# Mutating an antibody against an 8-oxo-dGTP diphosphatase

Target, 8-oxo-dGTP diphosphatase from Pseudonocardiaceae: MHLAEMADLARQDAADGVEQQIVAALVDVDGRVLLLRRCAGDSRGGEWEFPGGKVDPGEDLNTALHREVREETGLRITGIADYLGSFDYTTASGRFNRQHTWSVRVEPVGEVRLTEHDAHTWVAKADEVPLSPDLAAILEKHLGPVL

Starting antibody Fv, numbered sequentially along each chain: VH: QVQLVQSGAEVKKPGSSVKVSCKASGGTFSYLPVGWVRQAPGQGLEWVGSVIPILGKANYARKFQGRVTITADKSSNIAYMELTSLRFEDTAVYYCARKRESRYETIGASTLSRMNVWGQGTTVTVSS VL: QSALTQPPSASGSPGQSVTISCTGTYNDVGYGFVASWYQQHAGKVPKLMIFEVRRRPSGVPDRFSGSKSGNTASLTVSGLQAEDEADYYCSSFEEKKVSLVFGGGTKLTVL

Predicted structure:
């Protein structure tokens, strides 16, 4: 059961002074992982990322994760598998953000429908598209043997 | 709690190379970067570079590009920094450092901004 | 990665406050200027005092505080004590390049 773990993460985020929580989903279908490309006109346009986004005020991590994946891809999460870790960054406006990432299962894959991104791809290896070191490390943790 | 223990002091001649080791004990090695920082006598802290062990990919400060190789051996939990073509100016204490592992696994190159676990330092002296 | 400029020295009497500045020239596109501060006593390893501009690690007294305005970060040490005499380094991390830079350091003297 992941809800207790998510509650613990939220408490740690508050204790650490995190100003904005981000949730992200590593969607794995048959060993291939979904990545989305940010629109060219957006902040950090052209960068590849996992589906995800900001946690809304008053919203818990689980609800935000399901909502963001549905909104950005049209896919519906049927289960949360593993917590893959977190990383921190400070935005241009100075906000201290933390992204949490989980691997997830979705309903049998239908067509990915994008709302905020301009491309998607399914990768089996971290070097198939340019990824930040943080995202590449998350993907390698998911793909690699259990240590 | 993670601890970082470095190899012992080295005396080297100009033109040679040195390889400093940094063994991590207590905690997860693979997902947090290990940074390398040096300090010449009477001087300030200077960034050398880092490695994220699970990626096996290093990043180097521009000053050291071409002379430094930073690697990690996940099976032994040891990071290495090798500096070649040594000069007198390379005389320094070399530190490895990283963020302390939290109760929850944390991944991120940005943890290099939060280095709160430091090795004891390895003095490298370059003299003829 | 940008250079970070600190004054080479600072001083104060016990009980006073001292502020050390750290000015950078660059930020990552899409990321803000983020400073960390390290304290180093002679012969010792550096100790992280402040991260993410103003956050204190557990065990660092609240008389150490951080702030920023634009590309200038500041470390303020209030209620100055003799043991605060040390070298202080700011650092900044560049996310895209996975690169760090240190300021030249400030020697804080307690008079």
């Amino acid at each position: 059961m992941h809800l207790a773990e998510m509650a613990d993460l939220a408490r740690q985020d508050a204790a650490d002074g995190v100003e904005q929580q981000i949730v992200a989903a590593l969607v794995d279908v048959d060993g291939r992982v979904l990545l989305l490309r940010r629109c060219a006109g957006d902040s950090r346009g052209g960068e590849w990322e996992f589906p995800g986004g900001k946690v809304d005020p008053g919203e818990d991590l689980n609800t935000a994760l399901h909502r963001e994946v549905r909104e950005e891809t049209g896919l519906r999460i049927t289960g949360i598998a593993d917590y893959l870790g977190s990383f921190d960054y400070t935005t241009a406006s100075g906000r201290f953000n933390r992204q949490h990432t989980w691997s997830v299962r979705v309903e049998p894959v239908g067509e990915v429908r994008l709302t905020e991104h301009d491309a998607h791809t399914w990768v089996a290896k971290a070097d198939e598209v340019p990824l930040s070191p943080d995202l590449a490390a998350i993907l390698e943790k998911h793909l690699g043997p259990v240590l | 709690q993670v601890q970082l223990v470095q190899s012992g002091a080295e005396v080297k001649k100009p033109g040679s190379s040195v390889k400093v080791s940094c063994k991590a004990s207590g905690g997860t090695f693979s997902y947090l970067p290990v940074g390398w920082v040096r300090q010449a006598p009477g001087q300030g802290l200077e960034w050398v570079g880092s490695v994220i062990p699970i990626l096996g990919k290093a990043n180097y400060a521009r000053k050291f590009q071409g002379r430094v190789t930073i690697t990690a051996d996940k099976s032994s939990n040891i990071a290495y920094m090798e500096l070649t073509s040594l000069r007198f100016e390379d005389t320094a204490v070399y530190y490895c450092a990283r963020k302390r592992e939290s109760r929850y696994e944390t991944i991120g190159a940005s943890t290099l901004s939060r280095m709160n676990v430091w090795g004891q330092g390895t003095t490298v002296t370059v003299s003829s | 990665q940008s250079a970070l400029t600190q004054p080479p020295s600072a001083s104060g009497s016990p009980g006073q406050s001292v502020t050390i500045s750290c000015t950078g020239t660059y930020n990552d596109v899409g990321y803000g200027f983020v400073a960390s501060w390290y304290q180093q006593h002679a012969g010792k390893v550096p100790k992280l005092m402040i991260f993410e501009v103003r956050r204190r690690p557990s065990g660092v007294p609240d008389r150490f505080s951080g702030s920023k305005s634009g590309n200038t970060a500041s470390l303020t040490v209030s209620g100055l004590q003799a043991e605060d005499e040390a070298d202080y380094y700011c650092s900044s991390f560049e996310e895209k390049k996975v690169s760090l830079v240190f300021g030249g350091g400030t020697k804080l003297t307690v008079l």

Every structure and binding outcome described here is a computational prediction, not a measurement.

## Heavy L55M

Heavy Leu55, in CDR-H2, rests against a target helix at Ala136, Ala137 and Glu140. With methionine in its place, predicted affinity decreases sharply.

Met55 reaches the same residues, but heavy Ile54 loses target Ala137 and heavy Ser110 loses its hydrogen bond to the backbone of target Asp88. Branched leucine probably fits this shallow surface better than a flexible, linear side chain. Leu55 stays.

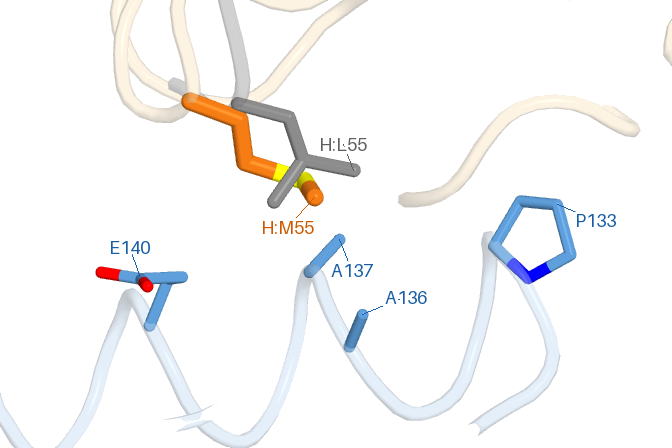
Heavy L55M beside target Pro133, Ala136, Ala137 and Glu140, with the old side chain gray, the new one orange and target residues blue. Only one of the repeated predictions is pictured each time, with dashes for its possible hydrogen bonds; a bond that most other predictions lack is treated as absent in the text.

## Heavy S30I

Heavy Ser30, in CDR-H1, has no consistent contact with the target. Mutating it to isoleucine leaves predicted affinity essentially unchanged.

Ile30 only grazes target Pro145 and Leu147, probably burying too little surface to matter. The parent sequence is retained.

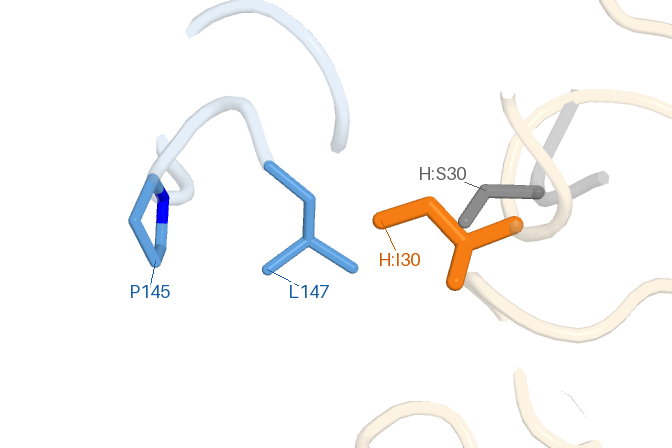
Heavy S30I near target Pro145 and Leu147.

## Heavy L55A

This variant trims heavy Leu55, which covers target Ala136, Ala137 and Glu140, to alanine. The predicted effect is strongly negative.

The complex cannot be modelled with confidence, so no new contacts can be assigned. Taken with L55M, the result suggests that both the bulk and the shape of leucine matter, and it is kept.

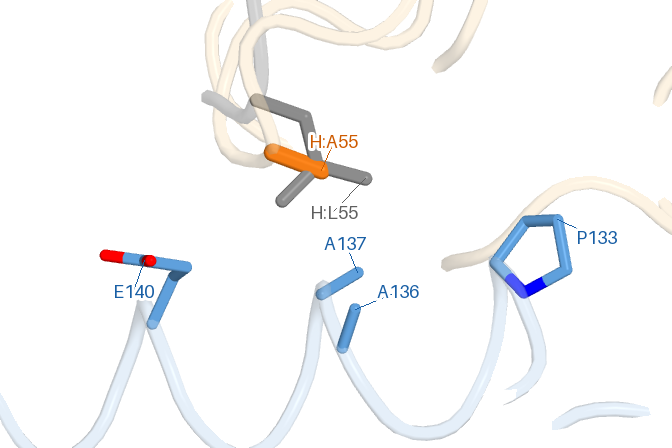
Heavy L55A with target Pro133, Ala136, Ala137 and Glu140.

## Heavy E105W and light Y31M

Heavy Glu105, in CDR-H3, forms a salt bridge with target Lys141, while light Tyr31, in CDR-L1, lies against target Arg44 and Tyr89. Replacing them with tryptophan and methionine, respectively, is expected to reduce affinity.

Trp105 touches Lys141 but cannot pair with its charge, and Met31 merely brushes Arg44. Light Gly32 also loses its backbone hydrogen bonds to target Thr90 and Thr91. Either mutation could be responsible, and neither is adopted.

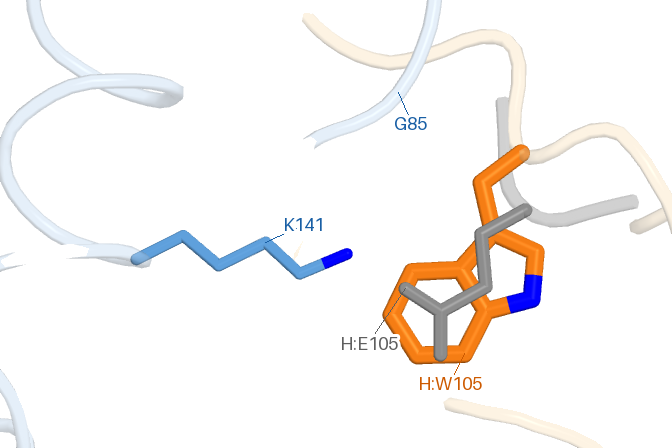
Heavy E105W beside target Gly85 and Lys141.

## Light G30H

Light Gly30, in CDR-L1, skims target Ser43, Thr91 and Ala92. With histidine here, the predicted effect is neutral.

His30 leans against target Arg44, while light Arg55 loses its packing against target Gly17. The site seems to have room for a ring without rewarding it, and the parent sequence stands.

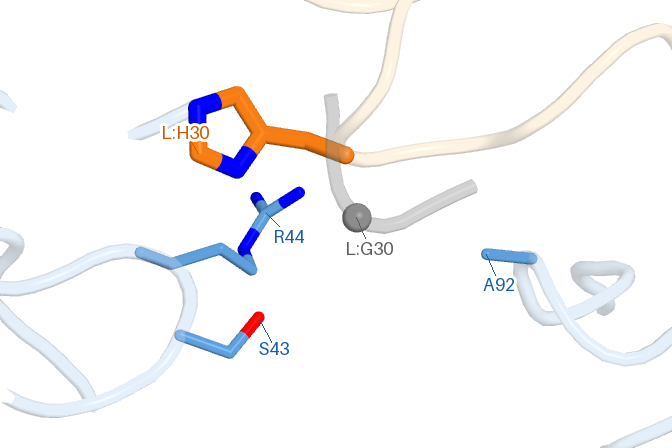
Light G30H near target Ser43, Arg44 and Ala92.

## Heavy I54P

Heavy Ile54, in CDR-H2, nestles against target Ala137, Glu140 and Lys141. Predicted affinity decreases greatly when it becomes proline.

Pro54 retains only Ala137, and the salt bridge between heavy Glu105 and target Lys141 disappears. Isoleucine probably covers the nonpolar stems of the charged side chains, which proline is too short to reach; proline may also distort the loop. Ile54 remains.

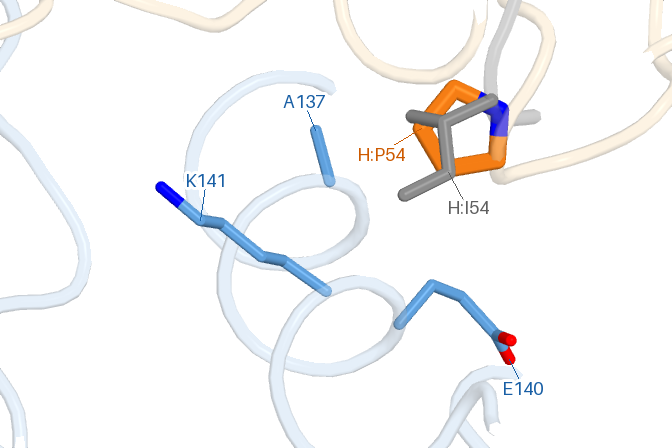
Heavy I54P against target Ala137, Glu140 and Lys141.

## Heavy S110D

Heavy Ser110, in CDR-H3, hydrogen-bonds to the backbone of target Asp88. An aspartate here is expected to reduce affinity substantially.

Asp110 presses against Asp88 and also lies near target Asp134. Repulsion among the carboxylates, together with the loss of the hydroxyl donor, is the likely cause. The mutation is discarded.

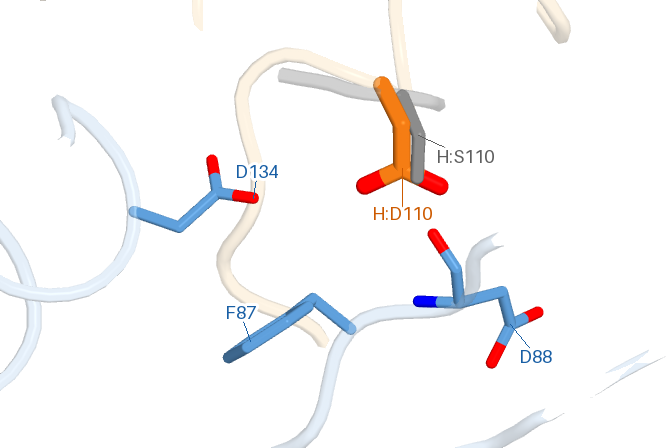
Heavy S110D among target Phe87, Asp88 and Asp134.

## Heavy P33A

Heavy Pro33, in CDR-H1, makes no lasting contact with the target. On mutation to alanine, predicted affinity increases.

Ala33 makes none either, but CDR-H3 changes its contacts. Heavy Ile107 now reaches target Ala137 and Lys141, and heavy Ser110 trades its hydrogen bond to the Asp88 backbone for one to target Asp134. Removing the rigid proline may let the neighboring loop settle more closely. This variant becomes the parent sequence.

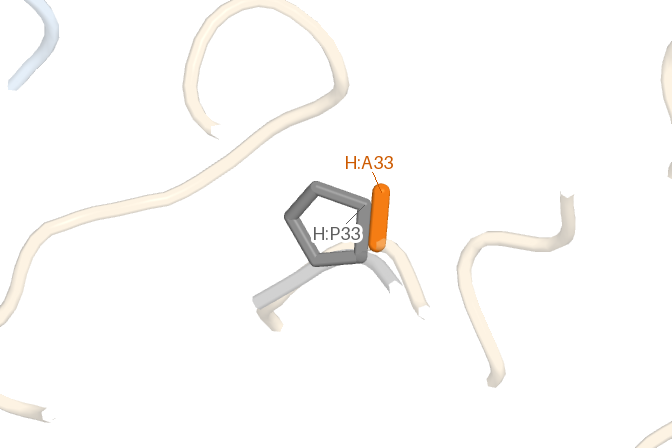
Heavy P33A, with no target residue close enough to be drawn.

## Light V98I

Light Val98, in CDR-L3, sits against target Pro133. Lengthening it to isoleucine has a negative predicted effect.

Ile98 touches the same proline, so the contacts do not explain the decline. Valine is kept.

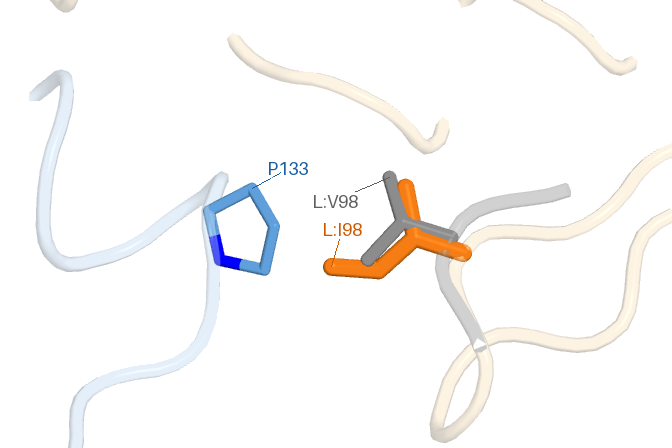
Light V98I beside target Pro133.

## Light E95Y

Light Glu95, in CDR-L3, lies close to the similarly charged target Asp134. Substituting tyrosine is expected to enhance affinity.

Tyr95 packs against target Tyr89 and hydrogen-bonds to the backbone of target Thr90. The gain plausibly comes from both relieving repulsion and adding a ring whose hydroxyl finds a partner. The mutation joins heavy P33A in the parent sequence.

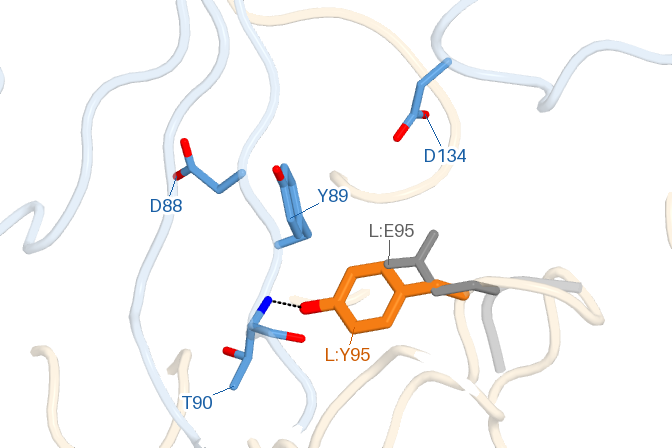
Light E95Y with target Asp88, Tyr89, Thr90 and Asp134.

## Light G30Y and light E52Q

Light Gly30 makes glancing contact with target Ser43, Arg44, Thr91 and Ala92. Light Glu52, in CDR-L2, hydrogen-bonds to target Thr90 and touches Phe96. Changing them to tyrosine and glutamine, respectively, leaves predicted affinity about level.

Tyr30 lies against Ser43, Arg44 and target Tyr89 and hydrogen-bonds to Tyr89 and the Ala92 backbone, while Gln52 preserves the glutamate's contacts. However, heavy Glu105 loses its salt bridge to target Lys141. Gains and losses may cancel, and neither mutation is carried forward.

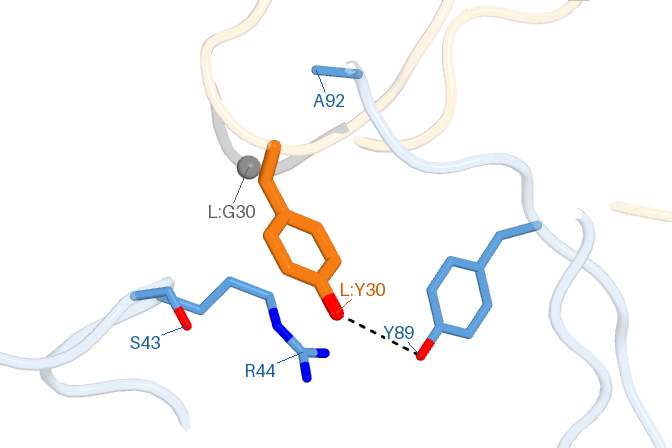
Light G30Y beside target Ser43, Arg44, Tyr89 and Ala92.

## Heavy S110D and light E52R

In the parent sequence, heavy Ser110 now hydrogen-bonds to target Asp134, and light Glu52 contacts target Thr90 and Phe96. With aspartate and arginine at these respective positions, the predicted effect is negative.

Asp110 gives up its bonds to Asp134 and again crowds target Asp88. Arg52 exchanges the Thr90 hydrogen bond for one to the backbone of target Asp16 and approaches target Arg98. Each mutation brings like charges together, so both may contribute. Both are dropped.

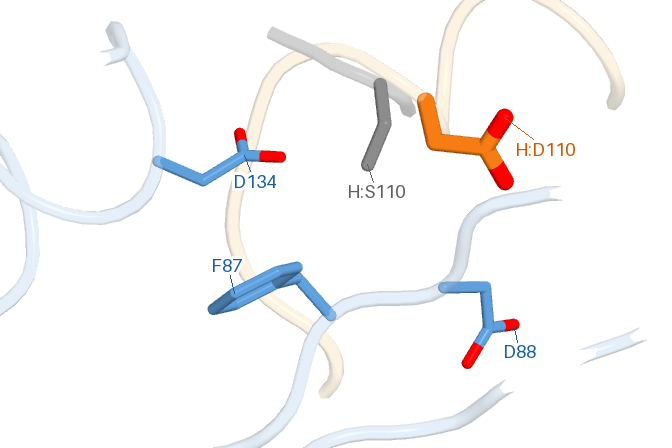
Heavy S110D with target Phe87, Asp88 and Asp134.

## Heavy Y31R and heavy S110A

Heavy Tyr31, in CDR-H1, lies against target Lys141, and heavy Ser110 hydrogen-bonds to target Asp134. When they become arginine and alanine, respectively, predicted affinity decreases steeply.

Arg31 puts a positive charge beside Lys141, while Ala110 lacks a hydroxyl and scarcely reaches target Asp88 or Asp134. Repulsion and lost hydrogen bonding are both plausible causes, but this variant cannot separate them. The parent sequence is unchanged.

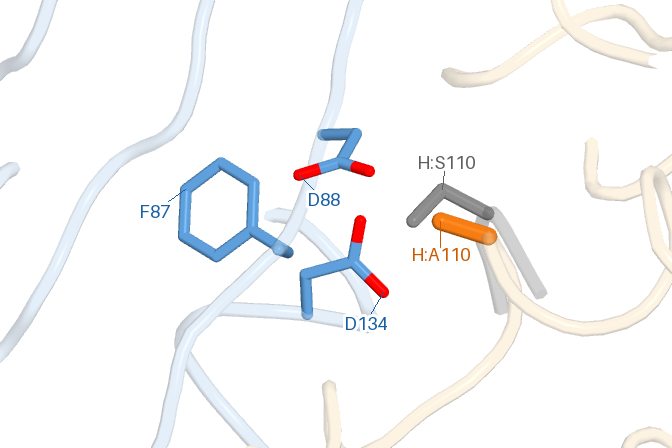
Heavy S110A near target Phe87, Asp88 and Asp134.

## Heavy G108Y

Heavy Gly108, in CDR-H3, passes lightly over target Asp134 and Ala137. A tyrosine here is expected to reduce affinity severely.

Tyr108 contacts target Ser86 and Phe87 and hydrogen-bonds to the Ser86 backbone. Yet heavy Ile107 loses its packing against Ser86, heavy Ile52 loses target Pro133, and light Tyr95 loses its bond to target Thr90. The ring probably makes room for itself by displacing its neighbors. Glycine stays.

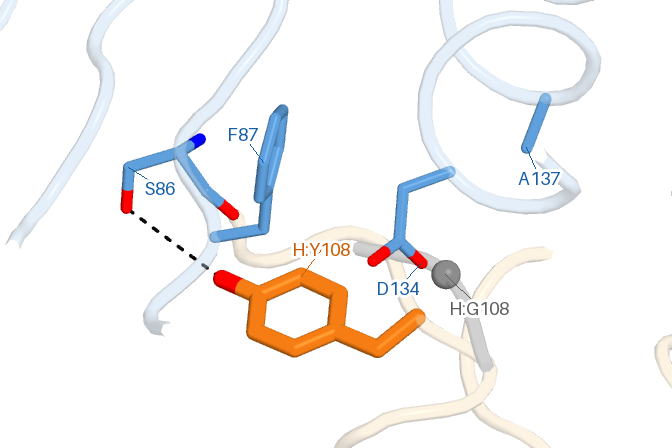
Heavy G108Y among target Ser86, Phe87, Asp134 and Ala137.

## Heavy I52L and heavy R114Y

Heavy Ile52, in CDR-H2, rests on target Pro133. Heavy Arg114, in CDR-H3, forms a salt bridge with target Asp88 but also lies near target Arg98. Mutating them to leucine and tyrosine, respectively, has a positive predicted effect.

Leu52 only brushes Pro133 and target Ala137, and Tyr114 has no persistent target contact. Relief of repulsion from Arg98 might help, but the salt bridge is gone and light Glu52 now lies near Asp88. The contacts do not readily explain the gain, and neither mutation can be credited alone. Both are kept.

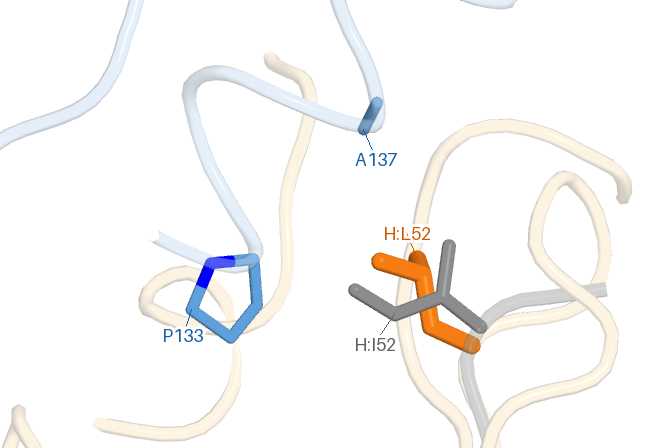
Heavy I52L near target Pro133 and Ala137.

## The resulting design

The best design combines heavy P33A, I52L and R114Y with light E95Y. Its predicted affinity is far higher than that of the starting antibody, and its interface is modelled with confidence.

Final sequence: VH: QVQLVQSGAEVKKPGSSVKVSCKASGGTFSYLAVGWVRQAPGQGLEWVGSVLPILGKANYARKFQGRVTITADKSSNIAYMELTSLRFEDTAVYYCARKRESRYETIGASTLSYMNVWGQGTTVTVSS VL: QSALTQPPSASGSPGQSVTISCTGTYNDVGYGFVASWYQQHAGKVPKLMIFEVRRRPSGVPDRFSGSKSGNTASLTVSGLQAEDEADYYCSSFEYKKVSLVFGGGTKLTVL

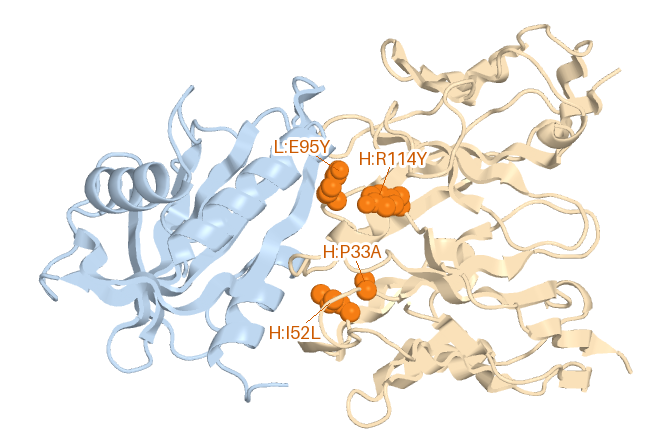
The final complex, with the target pale blue, the binder pale orange and side chains that differ from the start as orange spheres.

## What this target wants from a binder

Along the target helix from Pro133 to Lys141, the predictions favor closely fitted, branched hydrophobic side chains: isoleucine at heavy 54, leucine at heavy 55 and valine at light 98. Heavy Ile107, Tyr31 and Glu105 surround target Lys141 with nonpolar contact and an opposite charge, although none was mutated alone.

At the target strand from Ser86 to Thr91, the models favor backbone hydrogen bonds from heavy Glu105, heavy Ile107 and light Gly32, with light Tyr31 and Tyr95 against target Tyr89. Between strand and helix, they favor glycine at heavy 108 and a small, neutral hydrogen-bond donor at heavy 110. Alanine is preferred to proline at heavy 33, apparently for its influence on CDR-H3.

The predictions argue against acidic residues at heavy 110 and light 95, near target Asp88 and Asp134, and against bulk at heavy 108 or reshaping heavy 54 and 55. Positive charge beside target Lys141 or Arg98 is also suspect, though less clearly established. Larger side chains at position 30 of either chain bring no predicted benefit.